# A nanobody against a putative TetR/AcrR regulator

The surface this nanobody covers is mostly helical and rich in glutamate, with tyrosines and arginines among the acidic side chains. It belongs to a putative TetR/AcrR family transcriptional regulator from Paenibacillaceae, and the sequence may represent just one domain.

Target: MSHYEYLDKSVVRTRLLLHAAILDLIDDRPYASVSVTDITKKAGVNRVTFYSYYSSKAELMEEIIEEKFNEYFSIVECIEPLKDIDQLMAGLEIYFRKSLHHISLNVKFYRILLSGALLEYKDQFEKRLHVCLKQILRKAEINGGKKSPVDLDFYIEWTIGGTIHIIHKWLASGMSTSQEQFMKQMLLISAVSSKLFGTSGDAFVT

Starting nanobody: EVQLVESGGGVVQPGGSLRLSCVASRITLRGRSIAWYRQTPGNQRDWLATIYRSGYLKYADSVKGRFTVSRDNAKNTVYLQMNSLRPEDTALYYCRDFLRDYWGQGTLVTVSS

All structures here are modeled, and every gain or loss in binding is computed rather than measured. Residues are numbered sequentially along each chain, without an antibody numbering scheme. Each variant makes one mutation in the template, the best design so far, and is compared with it.

## Variant 1: L99Y

What happens when the binder's CDR3 leucine 99 becomes tyrosine?

Prediction: L99Y brings a large predicted loss. The leucine packs against target E62, E66 and Y121, whereas the tyrosine variant has no reliable placement on the target. A rigid ring with a hydroxyl may fit poorly where a compact, branched hydrocarbon sits. The starting design remains the template.

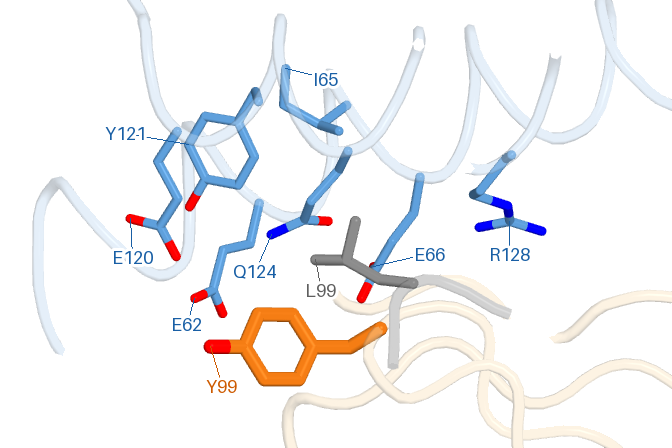
L99Y overlaid on the template's pose near target E62, E66 and Y121, with the old side chain gray, the new one orange and target residues blue. Only one of the repeated predictions is pictured each time, with dashes for its possible hydrogen bonds; the text follows the consensus of the predictions, so the two can differ.

## Variant 2: L99H

How does histidine fare at the same position?

Prediction: L99H also gives a large predicted loss, and the model cannot settle on a bound arrangement. Histidine is smaller than tyrosine but still flat and polar, so it probably cannot reproduce leucine's packing against target Y121 and the glutamate side chains. L99 stays.

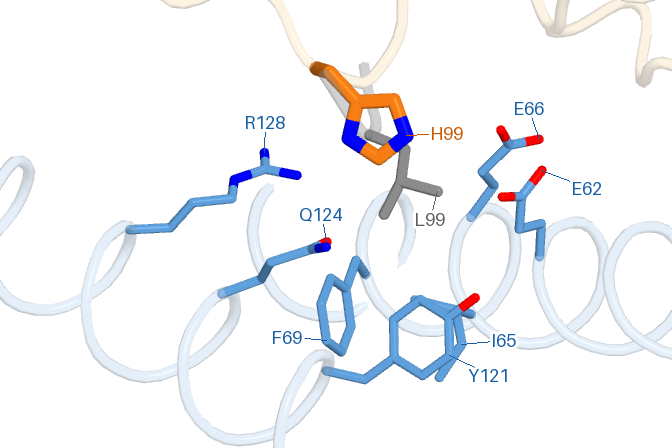
L99H beside target E62, E66 and Y121.

## Variant 3: F98D

What follows from replacing the binder's CDR3 phenylalanine 98 with aspartate?

Prediction: F98D is a predicted gain and enters the template. Phenylalanine packs against target F69, N70 and R128, and its backbone hydrogen-bonds to R128. Aspartate only grazes N70 and R128, so the contacts do not explain the improvement. A negative charge might ease the repulsion between binder R96 and target R128, but the new residue shows no salt bridge.

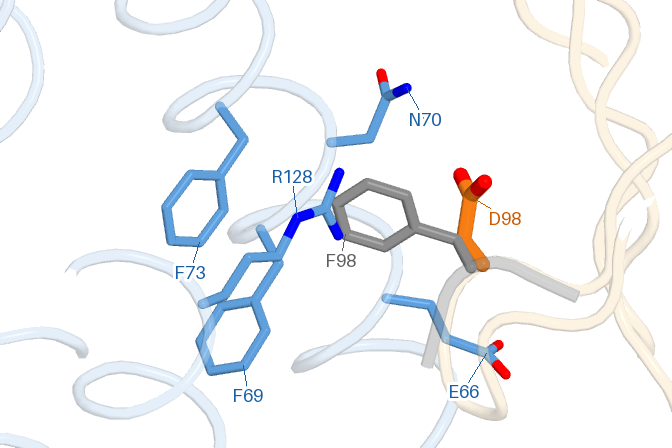
F98D with target F69, N70 and R128.

## Variant 4: Y56R

What does arginine do in place of the binder's CDR2 tyrosine 56?

Prediction: The result of Y56R is a large predicted loss. Tyrosine lies against target V12 and R15, while the arginine variant finds no dependable pose. The mutation removes an aromatic face and likely sets a positive charge beside R15, either of which could hurt. The template keeps Y56.

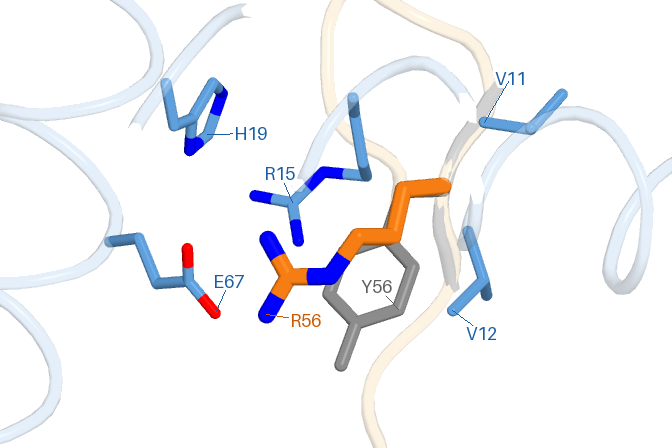
Y56R overlaid on the template's pose near target V12 and R15.

## Variant 5: I51V

How does the design respond when CDR2 isoleucine 51 is shortened to valine?

Prediction: I51V yields a predicted gain. Neither side chain touches the target consistently, so any benefit is presumably indirect, perhaps through the way the binder supports its CDR2 loop. The template now carries F98D and I51V.

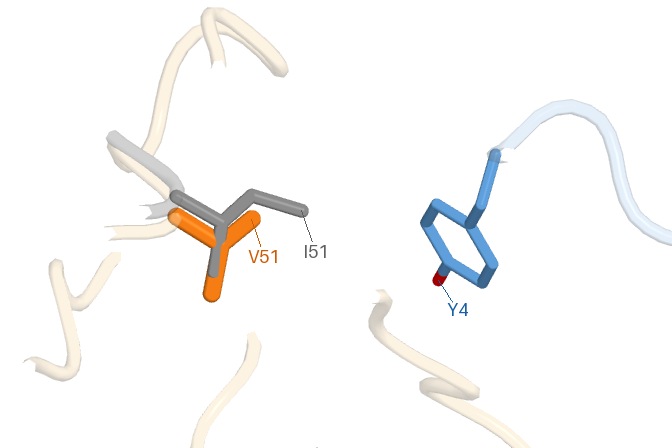
I51V shown with target Y4.

## Variant 6: D98A

What if the binder's aspartate 98 becomes alanine?

Prediction: A predicted loss follows from D98A. Aspartate in this template just brushes target N70, while alanine packs against target E66. That added packing apparently does not make up for removing the carboxylate, which suggests that charge or loop shape matters more here than direct contact. D98 is retained.

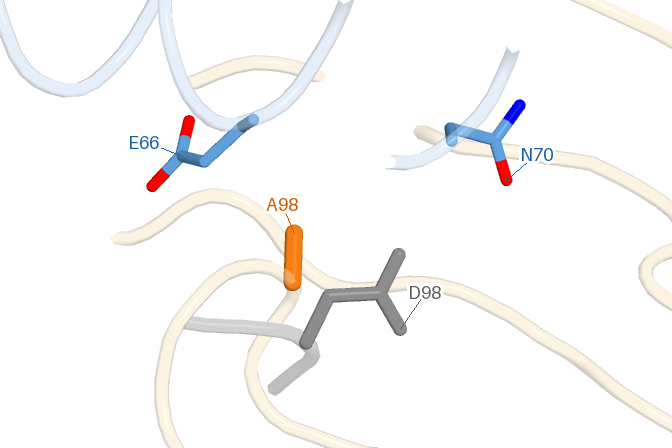
D98A near target E66 and N70.

## Variant 7: S54N

What is the effect of asparagine in place of the binder's CDR2 serine 54?

Prediction: S54N causes a large predicted loss. Serine nestles against target Y53 and Y54 and hydrogen-bonds to target E63 through both backbone and side chain. With asparagine, the binder's placement becomes uncertain. An amide can donate hydrogen bonds too, but it may be too large for this space. S54 stays.

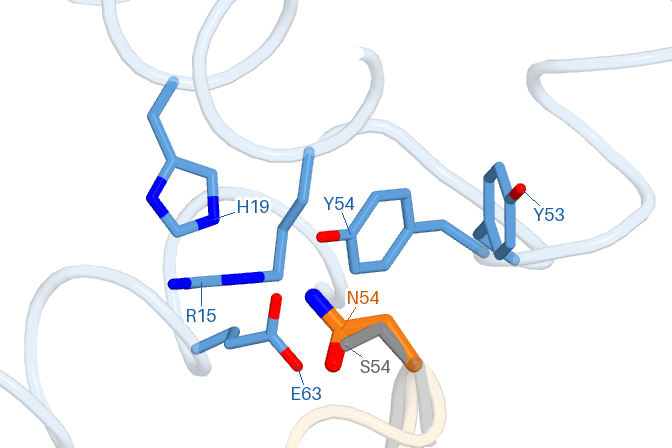
S54N overlaid on the template's pose beside target Y53, Y54 and E63.

## Variant 8: G55F

How does phenylalanine compare with the binder's glycine at CDR2 position 55?

Prediction: G55F comes out as a large predicted loss. Glycine makes only glancing contact with target L7. Phenylalanine packs against target Y4, and binder R53 adds packing on target E62, but binder K58 loses its salt bridge to target E67. Glycine permits backbone angles that other residues resist, so the replacement may strain the loop. The template is unchanged.

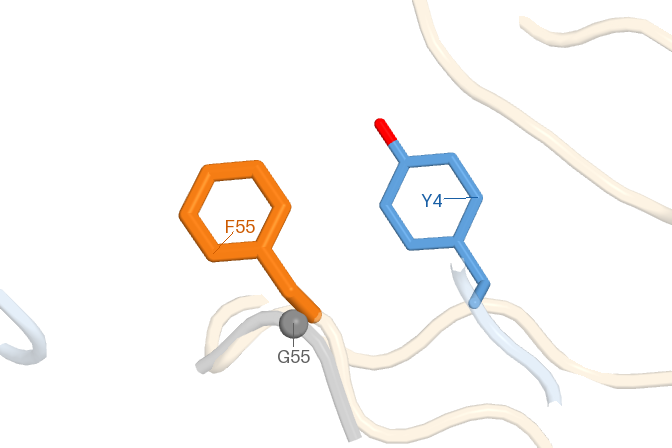
G55F with target Y4.

## Variant 9: R100E

What comes of exchanging the binder's CDR3 arginine 100 for glutamate?

Prediction: With R100E, the predicted loss is large. Arginine forms a salt bridge with target E62, and the glutamate variant has no convincing bound pose. Reversing the charge probably turns attraction into repulsion on this acidic stretch of helix. R100 remains.

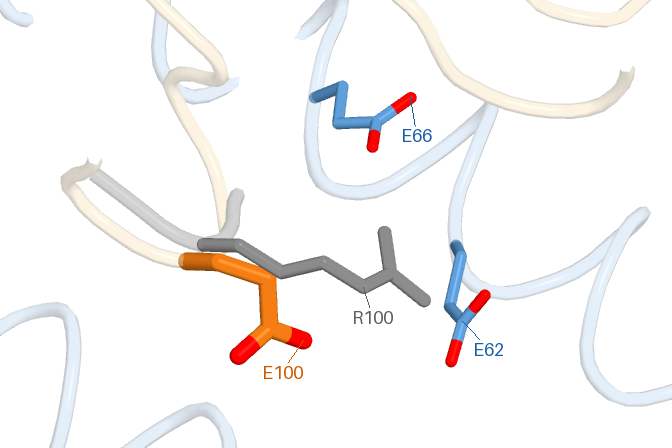
R100E beside target E62 and E66.

## Variant 10: D98S

How does serine perform at the binder's position 98?

Prediction: D98S produces a large predicted loss. Like aspartate, serine hardly touches target N70, and it also skims target R128. Elsewhere, binder Y52 gains a hydrogen bond to N70, but framework W47 stops packing on that residue and binder K58 loses its salt bridge to target E67. The small, neutral replacements both trail aspartate, consistent with a role for its charge. The template keeps D98.

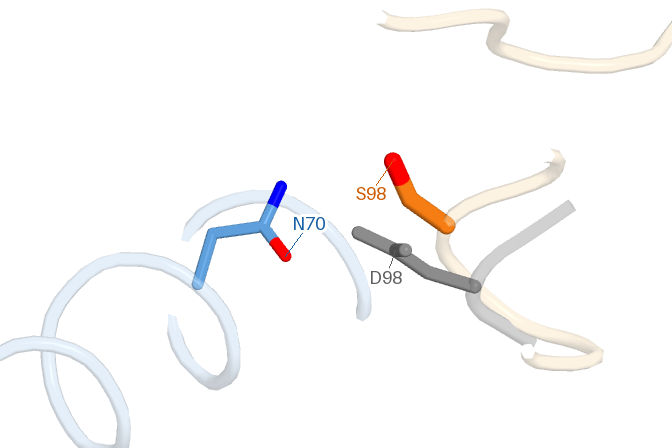
D98S near target N70.

## Variant 11: L99S

What happens with serine in place of the binder's leucine 99?

Prediction: L99S leads to a large predicted loss. Leucine's packing on target E62, E66 and Y121 dwindles to a light touch on E66. Binder Y52 and D98 gain hydrogen bonds to target N70, but binder R53 no longer packs on target Y54, and binder R100 loses its salt bridge to E62. Taken with tyrosine and histidine, this suggests that the site needs leucine's shape and nonpolar surface. L99 is kept.

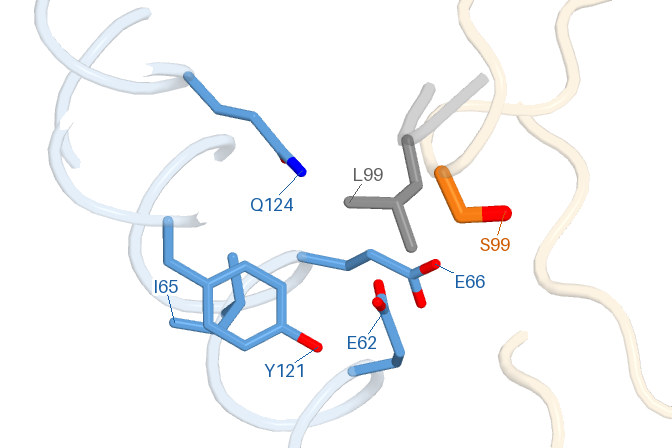
L99S with target E62, E66 and Y121.

## Variant 12: Y52E

What does glutamate do at the binder's CDR2 tyrosine 52?

Prediction: A large predicted loss accompanies Y52E. The tyrosine rests across target E63, E66 and E67, while the glutamate variant cannot be placed with confidence. A neutral ring can lie on the hydrocarbon portions of those side chains, whereas another carboxylate would likely be repelled by their tips. Y52 stays.

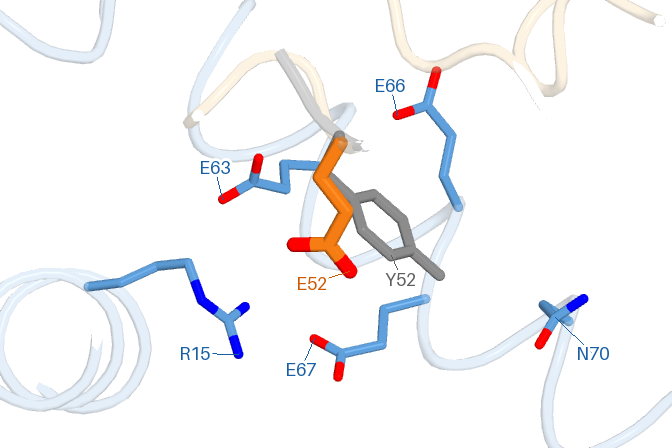
Y52E overlaid on the template's pose near target E63, E66 and E67.

## Variant 13: R53S

How does the design fare when CDR2 arginine 53 becomes serine?

Prediction: R53S registers a large predicted loss. The arginine packs along target Y54, E59 and E63 and forms salt bridges with target E62 and E66. No trustworthy pose emerges with serine, probably because it has neither the reach nor the charge for those interactions. The template is unchanged.

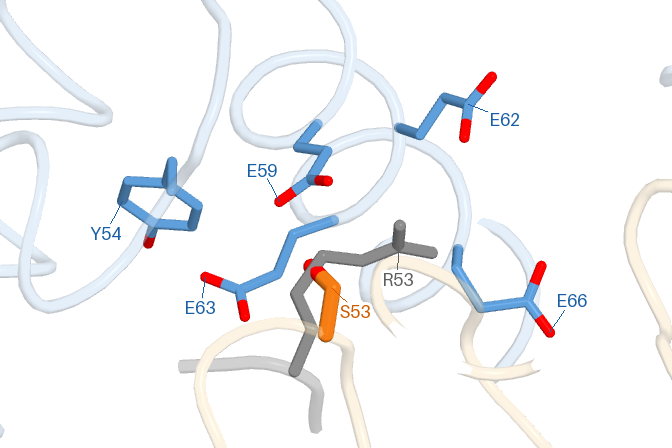
R53S among target Y54, E59, E62, E63 and E66.

## Variant 14: S54H

What is the effect of histidine at the binder's serine 54?

Prediction: For S54H, the outcome is a large predicted loss. Serine fits against target Y53 and Y54 while hydrogen-bonding to E63, but histidine leaves the complex without a well-defined arrangement. As with asparagine, crowding is a plausible cause, since both replacements are polar but bigger. S54 remains.

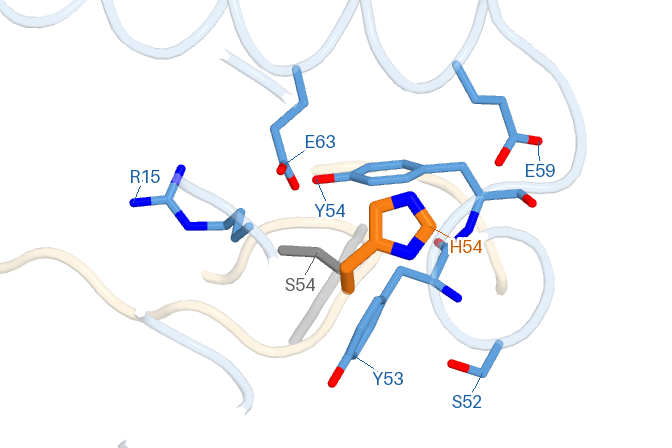
S54H overlaid on the template's pose beside target Y53, Y54 and E63.

## Variant 15: R53K

How does lysine compare with the binder's arginine at position 53?

Prediction: R53K delivers a predicted gain and joins the template. Lysine preserves the packing on target Y54, E59 and E63 and the salt bridges to E62 and E66, and its backbone adds a hydrogen bond to E63. Set beside the serine result, this points to a need for a long, positive side chain. Lysine's slimmer tip may let the loop sit more snugly.

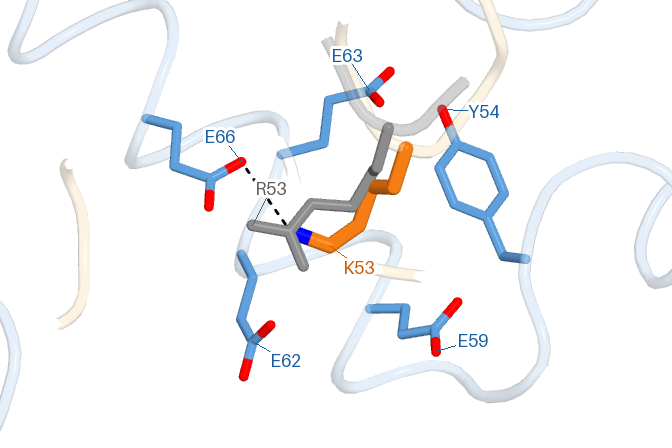
R53K among target Y54, E59, E62, E63 and E66.

## Variant 16: Y56G

What follows when the binder's tyrosine 56 becomes glycine?

Prediction: Y56G results in a large predicted loss. Packing on target V12 and R15 gives way to faint contact with V11 and R15, and the binder shifts. Binder S54 gains a hydrogen bond to R15, but binder K53 loses its backbone hydrogen bond to target E63, and K58 its salt bridge to target E67. Since arginine also fares badly here, the ring itself probably helps hold the binder in position. Y56 stays.

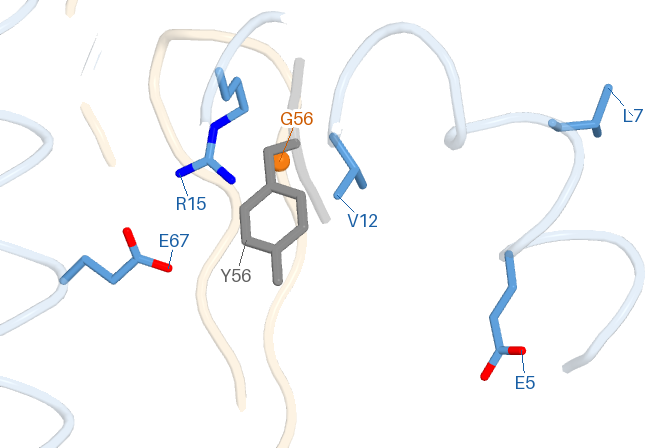
Y56G near target V12 and R15.

## The best design

The best design combines I51V, R53K and F98D. It shows a large predicted gain over the start, and its interface is modeled with confidence.

Final nanobody: EVQLVESGGGVVQPGGSLRLSCVASRITLRGRSIAWYRQTPGNQRDWLATVYKSGYLKYADSVKGRFTVSRDNAKNTVYLQMNSLRPEDTALYYCRDDLRDYWGQGTLVTVSS

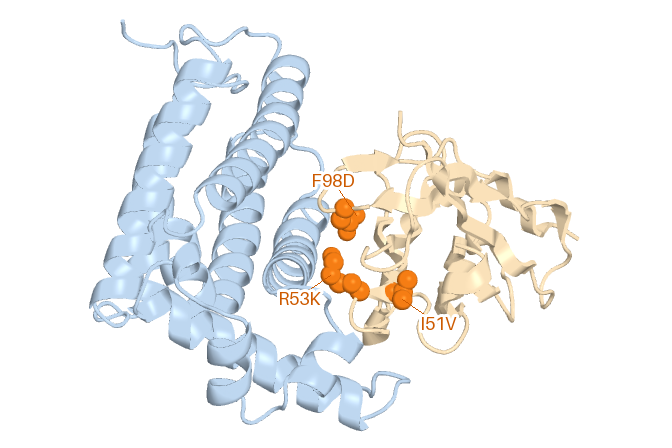
The whole final complex, with the target pale blue, the binder pale orange and the side chains that differ from the start as orange spheres.

## What this target wants

The predictions favor positive side chains directed at the target's glutamates. Binder position 53 needs length and charge to reach E62 and E66, with lysine preferred to arginine. Binder R100 pairs with target E62, and binder K58 with target E67 and E71.

Around these charges, the models favor particular shapes: binder Y52 lying across the glutamates, a small S54 hydrogen-bonded to target E63, an aromatic Y56 against target V12 and R15, and an aliphatic L99 against target Y121. Glycine at 55, valine at 51 and aspartate at 98 are preferred despite little or no direct contact.

Other contacts are untested by mutation. Binder S33 hydrogen-bonds to target E66, and binder W47 packs on target N70. Like charges also remain close together, with binder R96 near target R128 and binder D97 near target E66.

The predictions argue against acidic residues at binder positions 52 and 100, a short neutral residue at 53, added bulk at 54 or 55, removing the ring at 56, and polar replacements at 99. They also caution against judging a mutation by its new contacts alone, since several variants add one and still show a predicted loss.